Substitutions in a minibinder against an Acetatifactor hydrolase

The target is D-(-)-3-hydroxybutyrate oligomer hydrolase from Acetatifactor.

Target sequence: MNGRIKRRVRRFICTALAAMFLVSAPCTQALAAEADTGYEEVQVLEASVYALPVDENTPSLQTVFGNCFISISGSDSGMLVEIQTESFGVSSVIGVKDIKIQKKVWYGWQTVATSSGGEVSGVSRMGCSILYEGAEKGETYKITCVHYANVNEYKEGTGDTGAFVYNY

Starting binder sequence: MPEVLKRFESGDIPLKVDYDEEHKAYKFYRNDDDGSETLLEILQHNNLEYYAIKTMIRLLEEYEDDFEDEEEYEEYLEKLEEAL

Folding the sequences together gives this model.
């Protein structure tokens, strides 16, 4: 128990250090203009975007993308979503965009939050961190995004968690 | 699914991996004491078998304290590292 908690706090602290300026953005907590999405307001989330150290052990095959993933964890303030985009070679731009969090409802999927994500220049690996404070334990969510990179030409790859239950 | 990852499909140890054919993705879970699963990470795109092995190694190191048998834990980690 204690070791697991310490490891989670250490991982979260590294991400939180990159996002330590989140406290200074209270005006972004204002509700965005309501869209035609149904019963809940769509929150527009600010993303913390950062470069990551090079991982030169990654083999190159037939695409520009390396290790791309979406990670989900809980915090006292809500669902923490961490997204990584990696490329084989230094990219002029590398990033994540079109981030969407959807909640399972009786009629299908309702968009509850979005983010434009962000990008970094001149690196091969980047991270993007989003906090969704409206997350409800026991509800089913889906997260989608678009990974992109430009090593020799611009490429995109869709990220999609599929349905999952938020148990944090 | 790489052979070395098949041990983690059963849900009887603290970490689980599954391949989602619909989304072409490896999905990684923590097995909770109450029998439920908590989604940790979704891996998609290139070289998925290689990155799935690396991801499980990272998760094993992160969740080391959840494993009761230290010798089994070290064996899991060693087998995965040999498969890289």
């Amino acid at each position: 128990m204690n070791g697991r908690i310490k490891r989670r706090v250490r991982r979260f602290i590294c991400t939180a250090l990159a996002a330590m300026f989140l406290v200074s953005a209270p005006c972004t907590q204002a509700l965005a203009a309501e869209a035609d999405t149904g019963y809940e307001e769509v929150q527009v989330l600010e993303a913390s975007v950062y470069a990551l150290p090079v991982d030169e052990n990654t083999p190159s095959l037939q695409t520009v993308f390396g290790n791309c993933f979406i990670s989900i964890s809980g915090s006292d303030s809500g669902m923490l979503v961490e997204i990584q985009t990696e490329s084989f070679g230094v990219s002029s731009v590398i990033g994540v965009k079109d981030i969407k969090i959807q909640k399972k409802v009786w009629y299908g999927w309702q968009t509850v939050a979005t983010s434009s994500g962000g990008e970094v220049s001149g690196v091969s690996r980047m991270g993007c961190s989003i906090l969704y404070e409206g997350a409800e334990k026991g509800e089913t969510y889906k997260i989608t995004c678009v990974h992109y990179a430009n090593v020799n030409e611009y490429k995109e790859g869709t990220g999609d968690t599929g349905a999952f239950v938020y148990n944090y | 699914m790489p052979e070395v990852l098949k041990r983690f499909e059963s849900g009887d140890i603290p970490l689980k991996v599954d391949y989602d054919e619909e989304h072409k993705a490896y999905k990684f879970y923590r097995n909770d004491d109450d029998g439920s699963e908590t989604l940790l990470e979704i891996l998609q795109h290139n070289n998925l078998e290689y990155y799935a092995i690396k991801t499980m190694i990272r998760l094993l190191e992160e969740y080391e304290d959840d494993f009761e048998d230290e010798e089994e834990y070290e064996e899991y980690l060693e087998k995965l590292e040999e498969a890289l």

All structures and binding outcomes here are computed predictions, and none has been measured.

The first mutant is H23N, in a binder loop where the histidine rests against target D160. With H23N, predicted affinity falls below that of the starting design, which remains the baseline. The asparagine only grazes D160, and the hydrogen bond from binder E41 to target S71 disappears. The smaller side chain probably gives up useful packing, and a new salt bridge between binder E64 and target R4 does not appear to compensate.

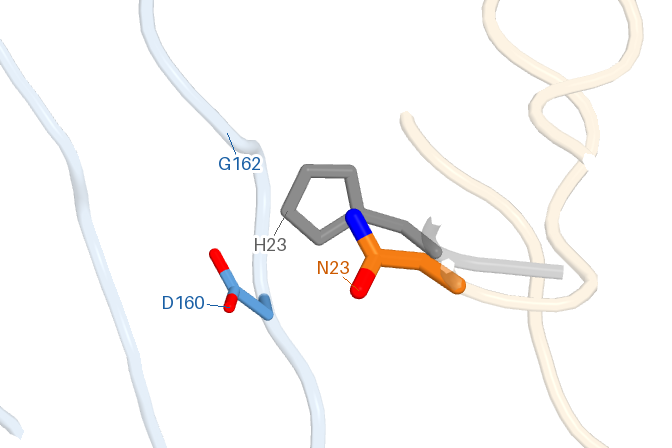
H23N beside target D160 and G162, with the old side chain in gray, the new one in orange and target residues in blue. Only one of the repeated predictions is pictured each time, with dashes for its possible hydrogen bonds; the description keeps to bonds found in a majority of the models.

K27R changes a lysine on the binder's second strand that hydrogen bonds to the backbone of target T161. What happens to modelled binding is that it goes down, so the lysine stays. The arginine reaches the backbone of both T161 and A163 on the target, which looks like a gain; the contacts do not explain the loss.

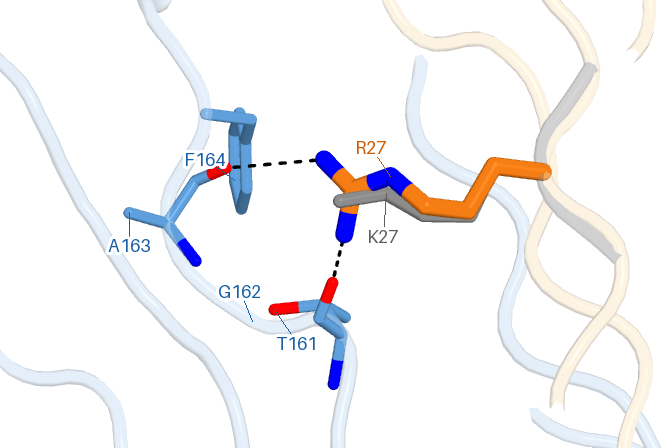
K27R with target residues T161 through F164.

Y51V, on the binder's second helix, replaces a tyrosine lying against target loop residues G66 and N67. Should Y51V be adopted, the target is expected to be held more weakly, and the baseline is unchanged. Valine keeps N67 but loses G66, and binder E41 again loses its bond to target S71. A short, branched side chain presumably cannot cover this loop as the ring does.

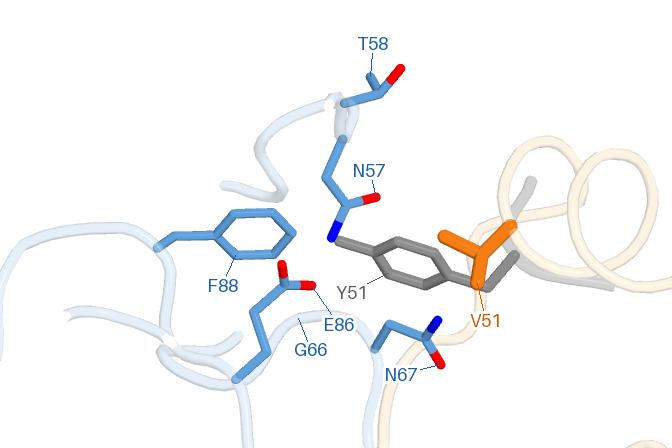
Y51V among target T58, G66, N67, E86 and F88.

L39R falls on the binder's third strand, where leucine sits against target I72 and F164. Carrying L39R, the binder is predicted to bind less readily, so leucine is retained. Residue 39 still meets target F164 and adds hydrogen bonds to target T161, A163 and Y168, but it leaves I72, while binder K27 loses its bond to T161. The likely cost is trading hydrophobic packing for polar contacts, partly at a neighbor's expense.

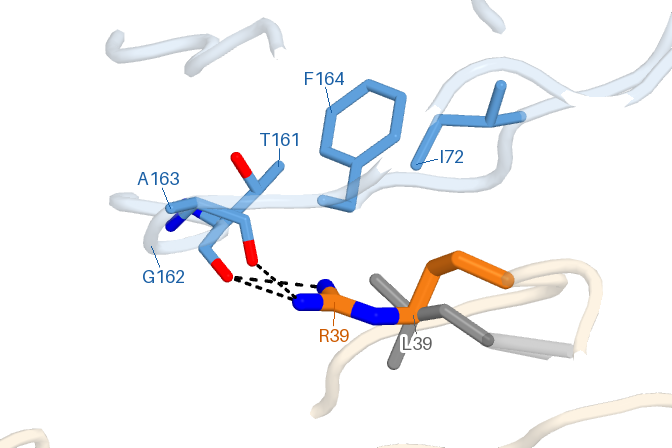
L39R near target I72, T161, A163 and F164.

Further along that strand, E41H replaces a glutamate that touches target F69 and hydrogen bonds to target S71. As far as predicted binding goes, E41H is beneficial, and this mutant becomes the baseline. Histidine preserves both the F69 contact and the hydrogen bond. With the partners so similar, the gain may come from removing a negative charge beside an aromatic ring.

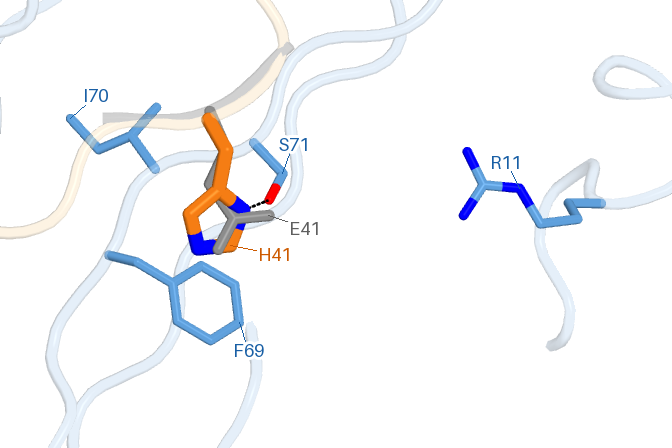
E41H with target R11, F69, I70 and S71.

E62Y alters a glutamate on the binder's second helix that forms a salt bridge with target R11. In this binder, E62Y boosts computed binding, and it joins E41H in the baseline. The tyrosine gives up the ion pair and leans on target T15. Exposed salt bridges often contribute little, so burying surface under a ring may be worth more here.

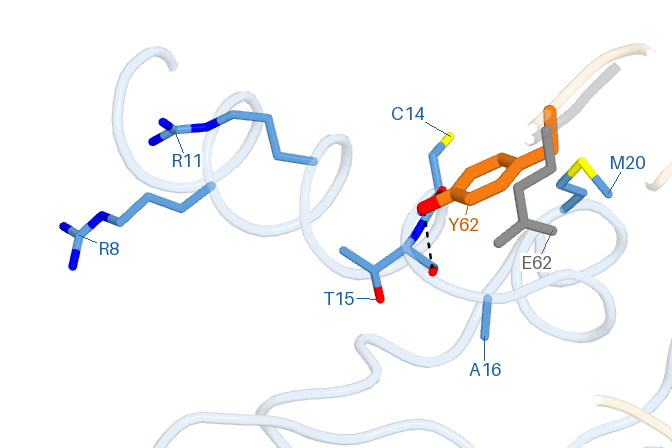
E62Y near target R8, R11, T15 and M20.

H41R returns to the histidine that contacts target F69 and S71. With H41R, predicted affinity stays about where it was, and the baseline keeps histidine. Arginine makes the same contacts, while elsewhere binder Y50 reaches target N57 and binder R58 comes near the like charge of target R125. This tolerance fits the idea that losing the acid matters more than having a histidine.

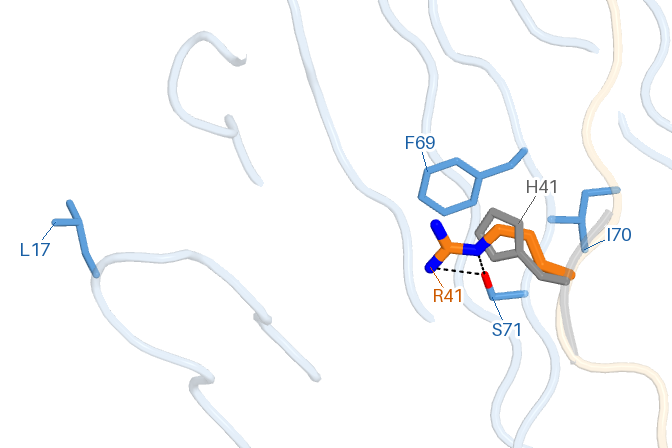
H41R alongside target L17, F69, I70 and S71.

L40S changes a third-strand binder residue whose main chain pairs with that of target I72. What the prediction shows is that binding goes down sharply, so L40 remains. The pairing survives, and the serine's backbone even adds a hydrogen bond to target S71, so these contacts do not account for the drop. Perhaps the leucine's nonpolar bulk helps hold the strand in place.

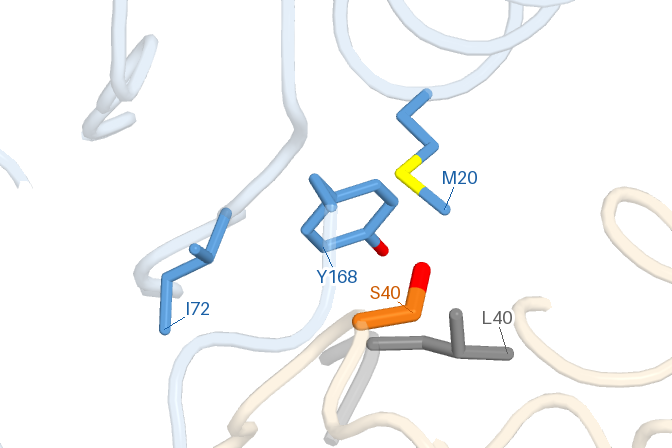
L40S with target M20, I72 and Y168.

R58K, on the binder's second helix, swaps an arginine that has no persistent partner on the target in the baseline. Should R58K be adopted, the target is predicted to be held about as tightly, and the substitution is not carried forward. The lysine finds target F21, apparently too marginal a contact to matter.

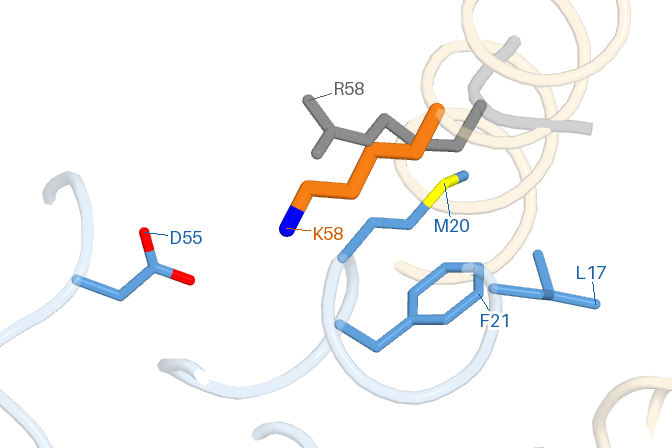
R58K amid target L17, M20, F21 and D55.

The next mutant is L39K/L40V/R58E/Y62G. In the baseline, binder L39 covers target I72 and F164, binder L40 pairs with the I72 backbone, binder R58 has no lasting contact, and binder Y62 lies on target T15. So altered, the binder is expected to bind far less readily, and the set is dropped. The binder shifts on the target: K39 leaves I72 and bonds to the target backbone at T161 and A163, V40 keeps the strand pairing, and neither E58 nor G62 engages. Binder I42 also loses its packing against target I70. Lost hydrophobic contact is a plausible cause, but no single substitution can be blamed.

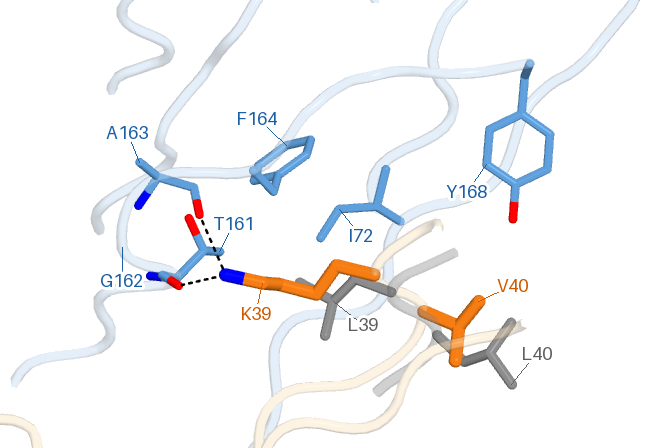
L39K/L40V with target I72, T161, A163, F164 and Y168.

Q44E lies in the loop after the binder's third strand, where glutamine pairs main chain to main chain with target C68 and hydrogen bonds to the backbone of target D160. As far as modelled binding goes, Q44E is detrimental, and glutamine stays. Glutamate keeps those bonds, adds one to target H147, and touches target I70 and G159. Placing a negative charge in the interface near D160 may cost more than these contacts return.

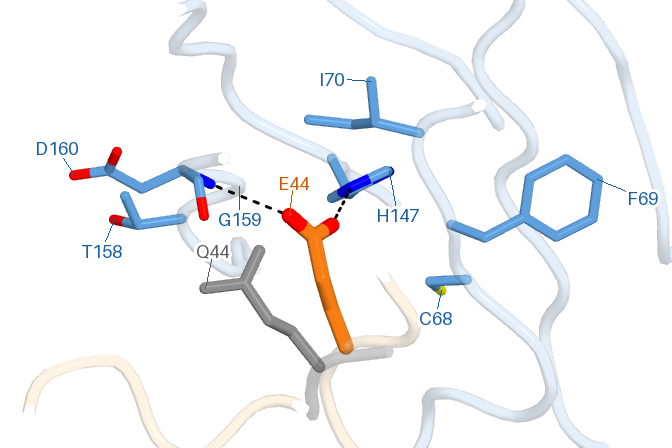
Q44E surrounded by target C68, I70, H147, G159 and D160.

Q44K puts lysine in place of the same glutamine, which links target C68 and D160. In this binder, Q44K greatly reduces predicted binding and is discarded. The complex cannot be modelled reliably, so there are no new contacts to interpret. Since both charges do worse, the site seems to prefer the neutral amide.

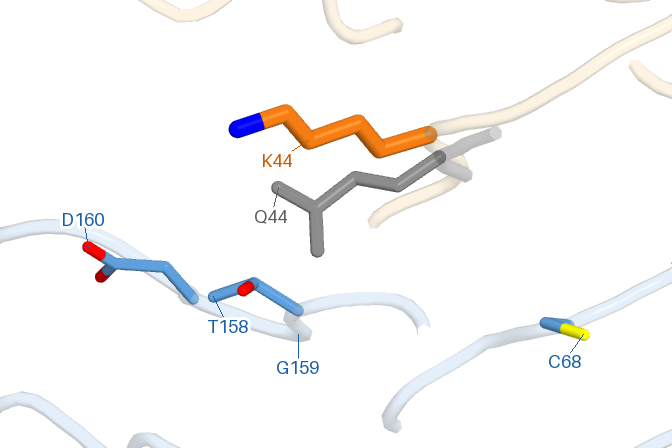
Q44K with target C68, T158, G159 and D160.

L39E revisits the binder leucine seated on target I72 and F164. With L39E, computed affinity falls steeply, and the baseline stands. Glutamate retains only F164, and packing is also lost between binder H23, I42 and H45 and target G162, I70 and T158, respectively. Every charged residue tried at position 39 loses I72, which suggests that this patch needs a hydrophobic partner.

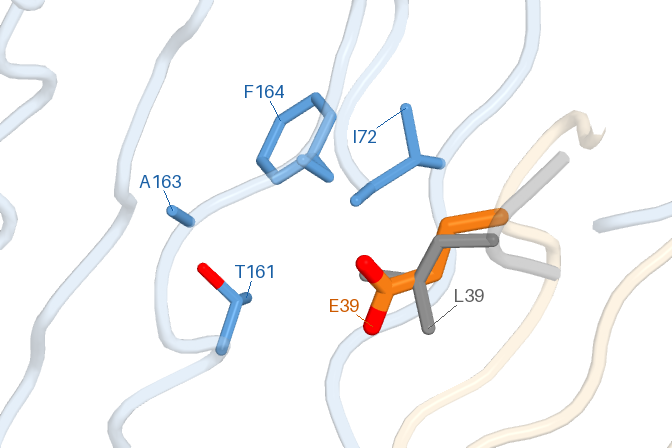
L39E near target I72, T161, A163 and F164.

N46L replaces a binder loop asparagine that touches target T63 and hydrogen bonds to target S60 and the backbone of target F65. What happens to predicted binding is that it drops a long way, so asparagine is kept. No trustworthy placement of the binder emerges. Leucine is similar in size but its side chain cannot hydrogen bond, so the amide probably anchors this target loop.

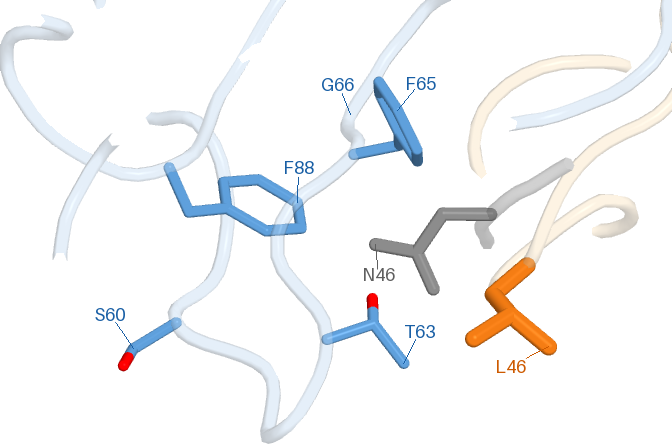
N46L among target S60, T63, F65, G66 and F88.

D32N/H41K/Y50W/R58E spans the binder's second and third strands and second helix. Binder D32 and R58 have no stable target contacts, H41 meets target F69 and S71, and binder Y50 rests on target T58. Should this set be adopted, the target is expected to be held more tightly, and it becomes the baseline. W50 spreads across target N57, T58 and P59, while K41 lies against target F69 and S71 without the histidine's hydrogen bond. N32 just brushes target N167, and E58 stays unengaged. Binder T38, L40 and L43 gain contacts with target N167, S71 and F69, respectively, although binder H23 and N46 lose some packing. The broader tryptophan ring may help, as may removing a positive charge near target arginines, but their contributions cannot be separated.

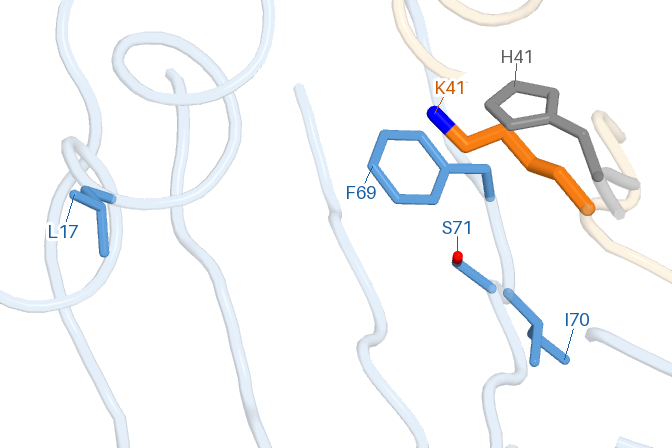
H41K beside target L17, F69, I70 and S71.

The best design overall is D32N/E41K/Y50W/R58E/E62Y relative to the start. It is predicted to bind far better than the starting binder, and its interface is modelled with confidence.

Final binder sequence: MPEVLKRFESGDIPLKVDYDEEHKAYKFYRNNDDGSETLLKILQHNNLEWYAIKTMIELLEYYEDDFEDEEEYEEYLEKLEEAL

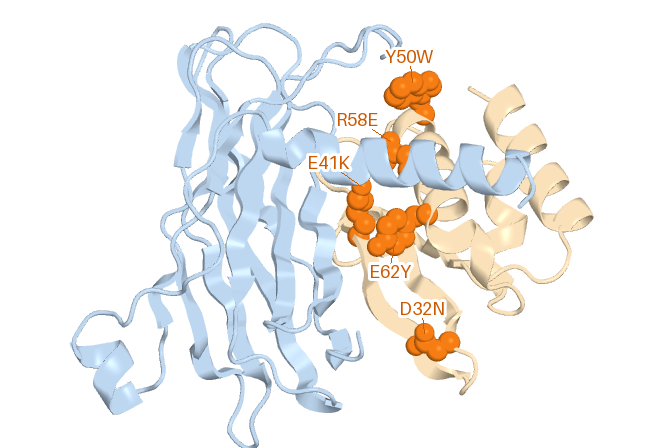
The whole final complex, with the target in pale blue, the binder in pale orange and side chains that differ from the start as orange spheres.

The predictions favor a binder whose main chain at positions 40, 42 and 44 pairs with target I72, I70 and C68. Along that stretch they favor leucine at 39 for target I72 and F164, leucine at 40, and a nonacidic residue at 41 beside target F69: histidine and arginine serve about equally, and lysine fits in the final combination. In the binder's loops they prefer the neutral amides Q44 and N46, along with H23, and on the second strand lysine over arginine at 27.

On the binder's second helix, the models favor aromatic side chains: W50 over target N57 to P59, Y51 over target G66 and N67, and Y62, which in the final complex lies against target F12. Salt bridges accompany these, from binder K54 to target D55, binder E61 to target R11, and binder E70 and E74 to target R4, though no mutant tests them. The predictions argue against charge at binder positions 39 or 44, serine at 40, leucine at 46 and valine at 51, and they suggest that extra hydrogen bonds are a poor exchange for hydrophobic packing on target I72.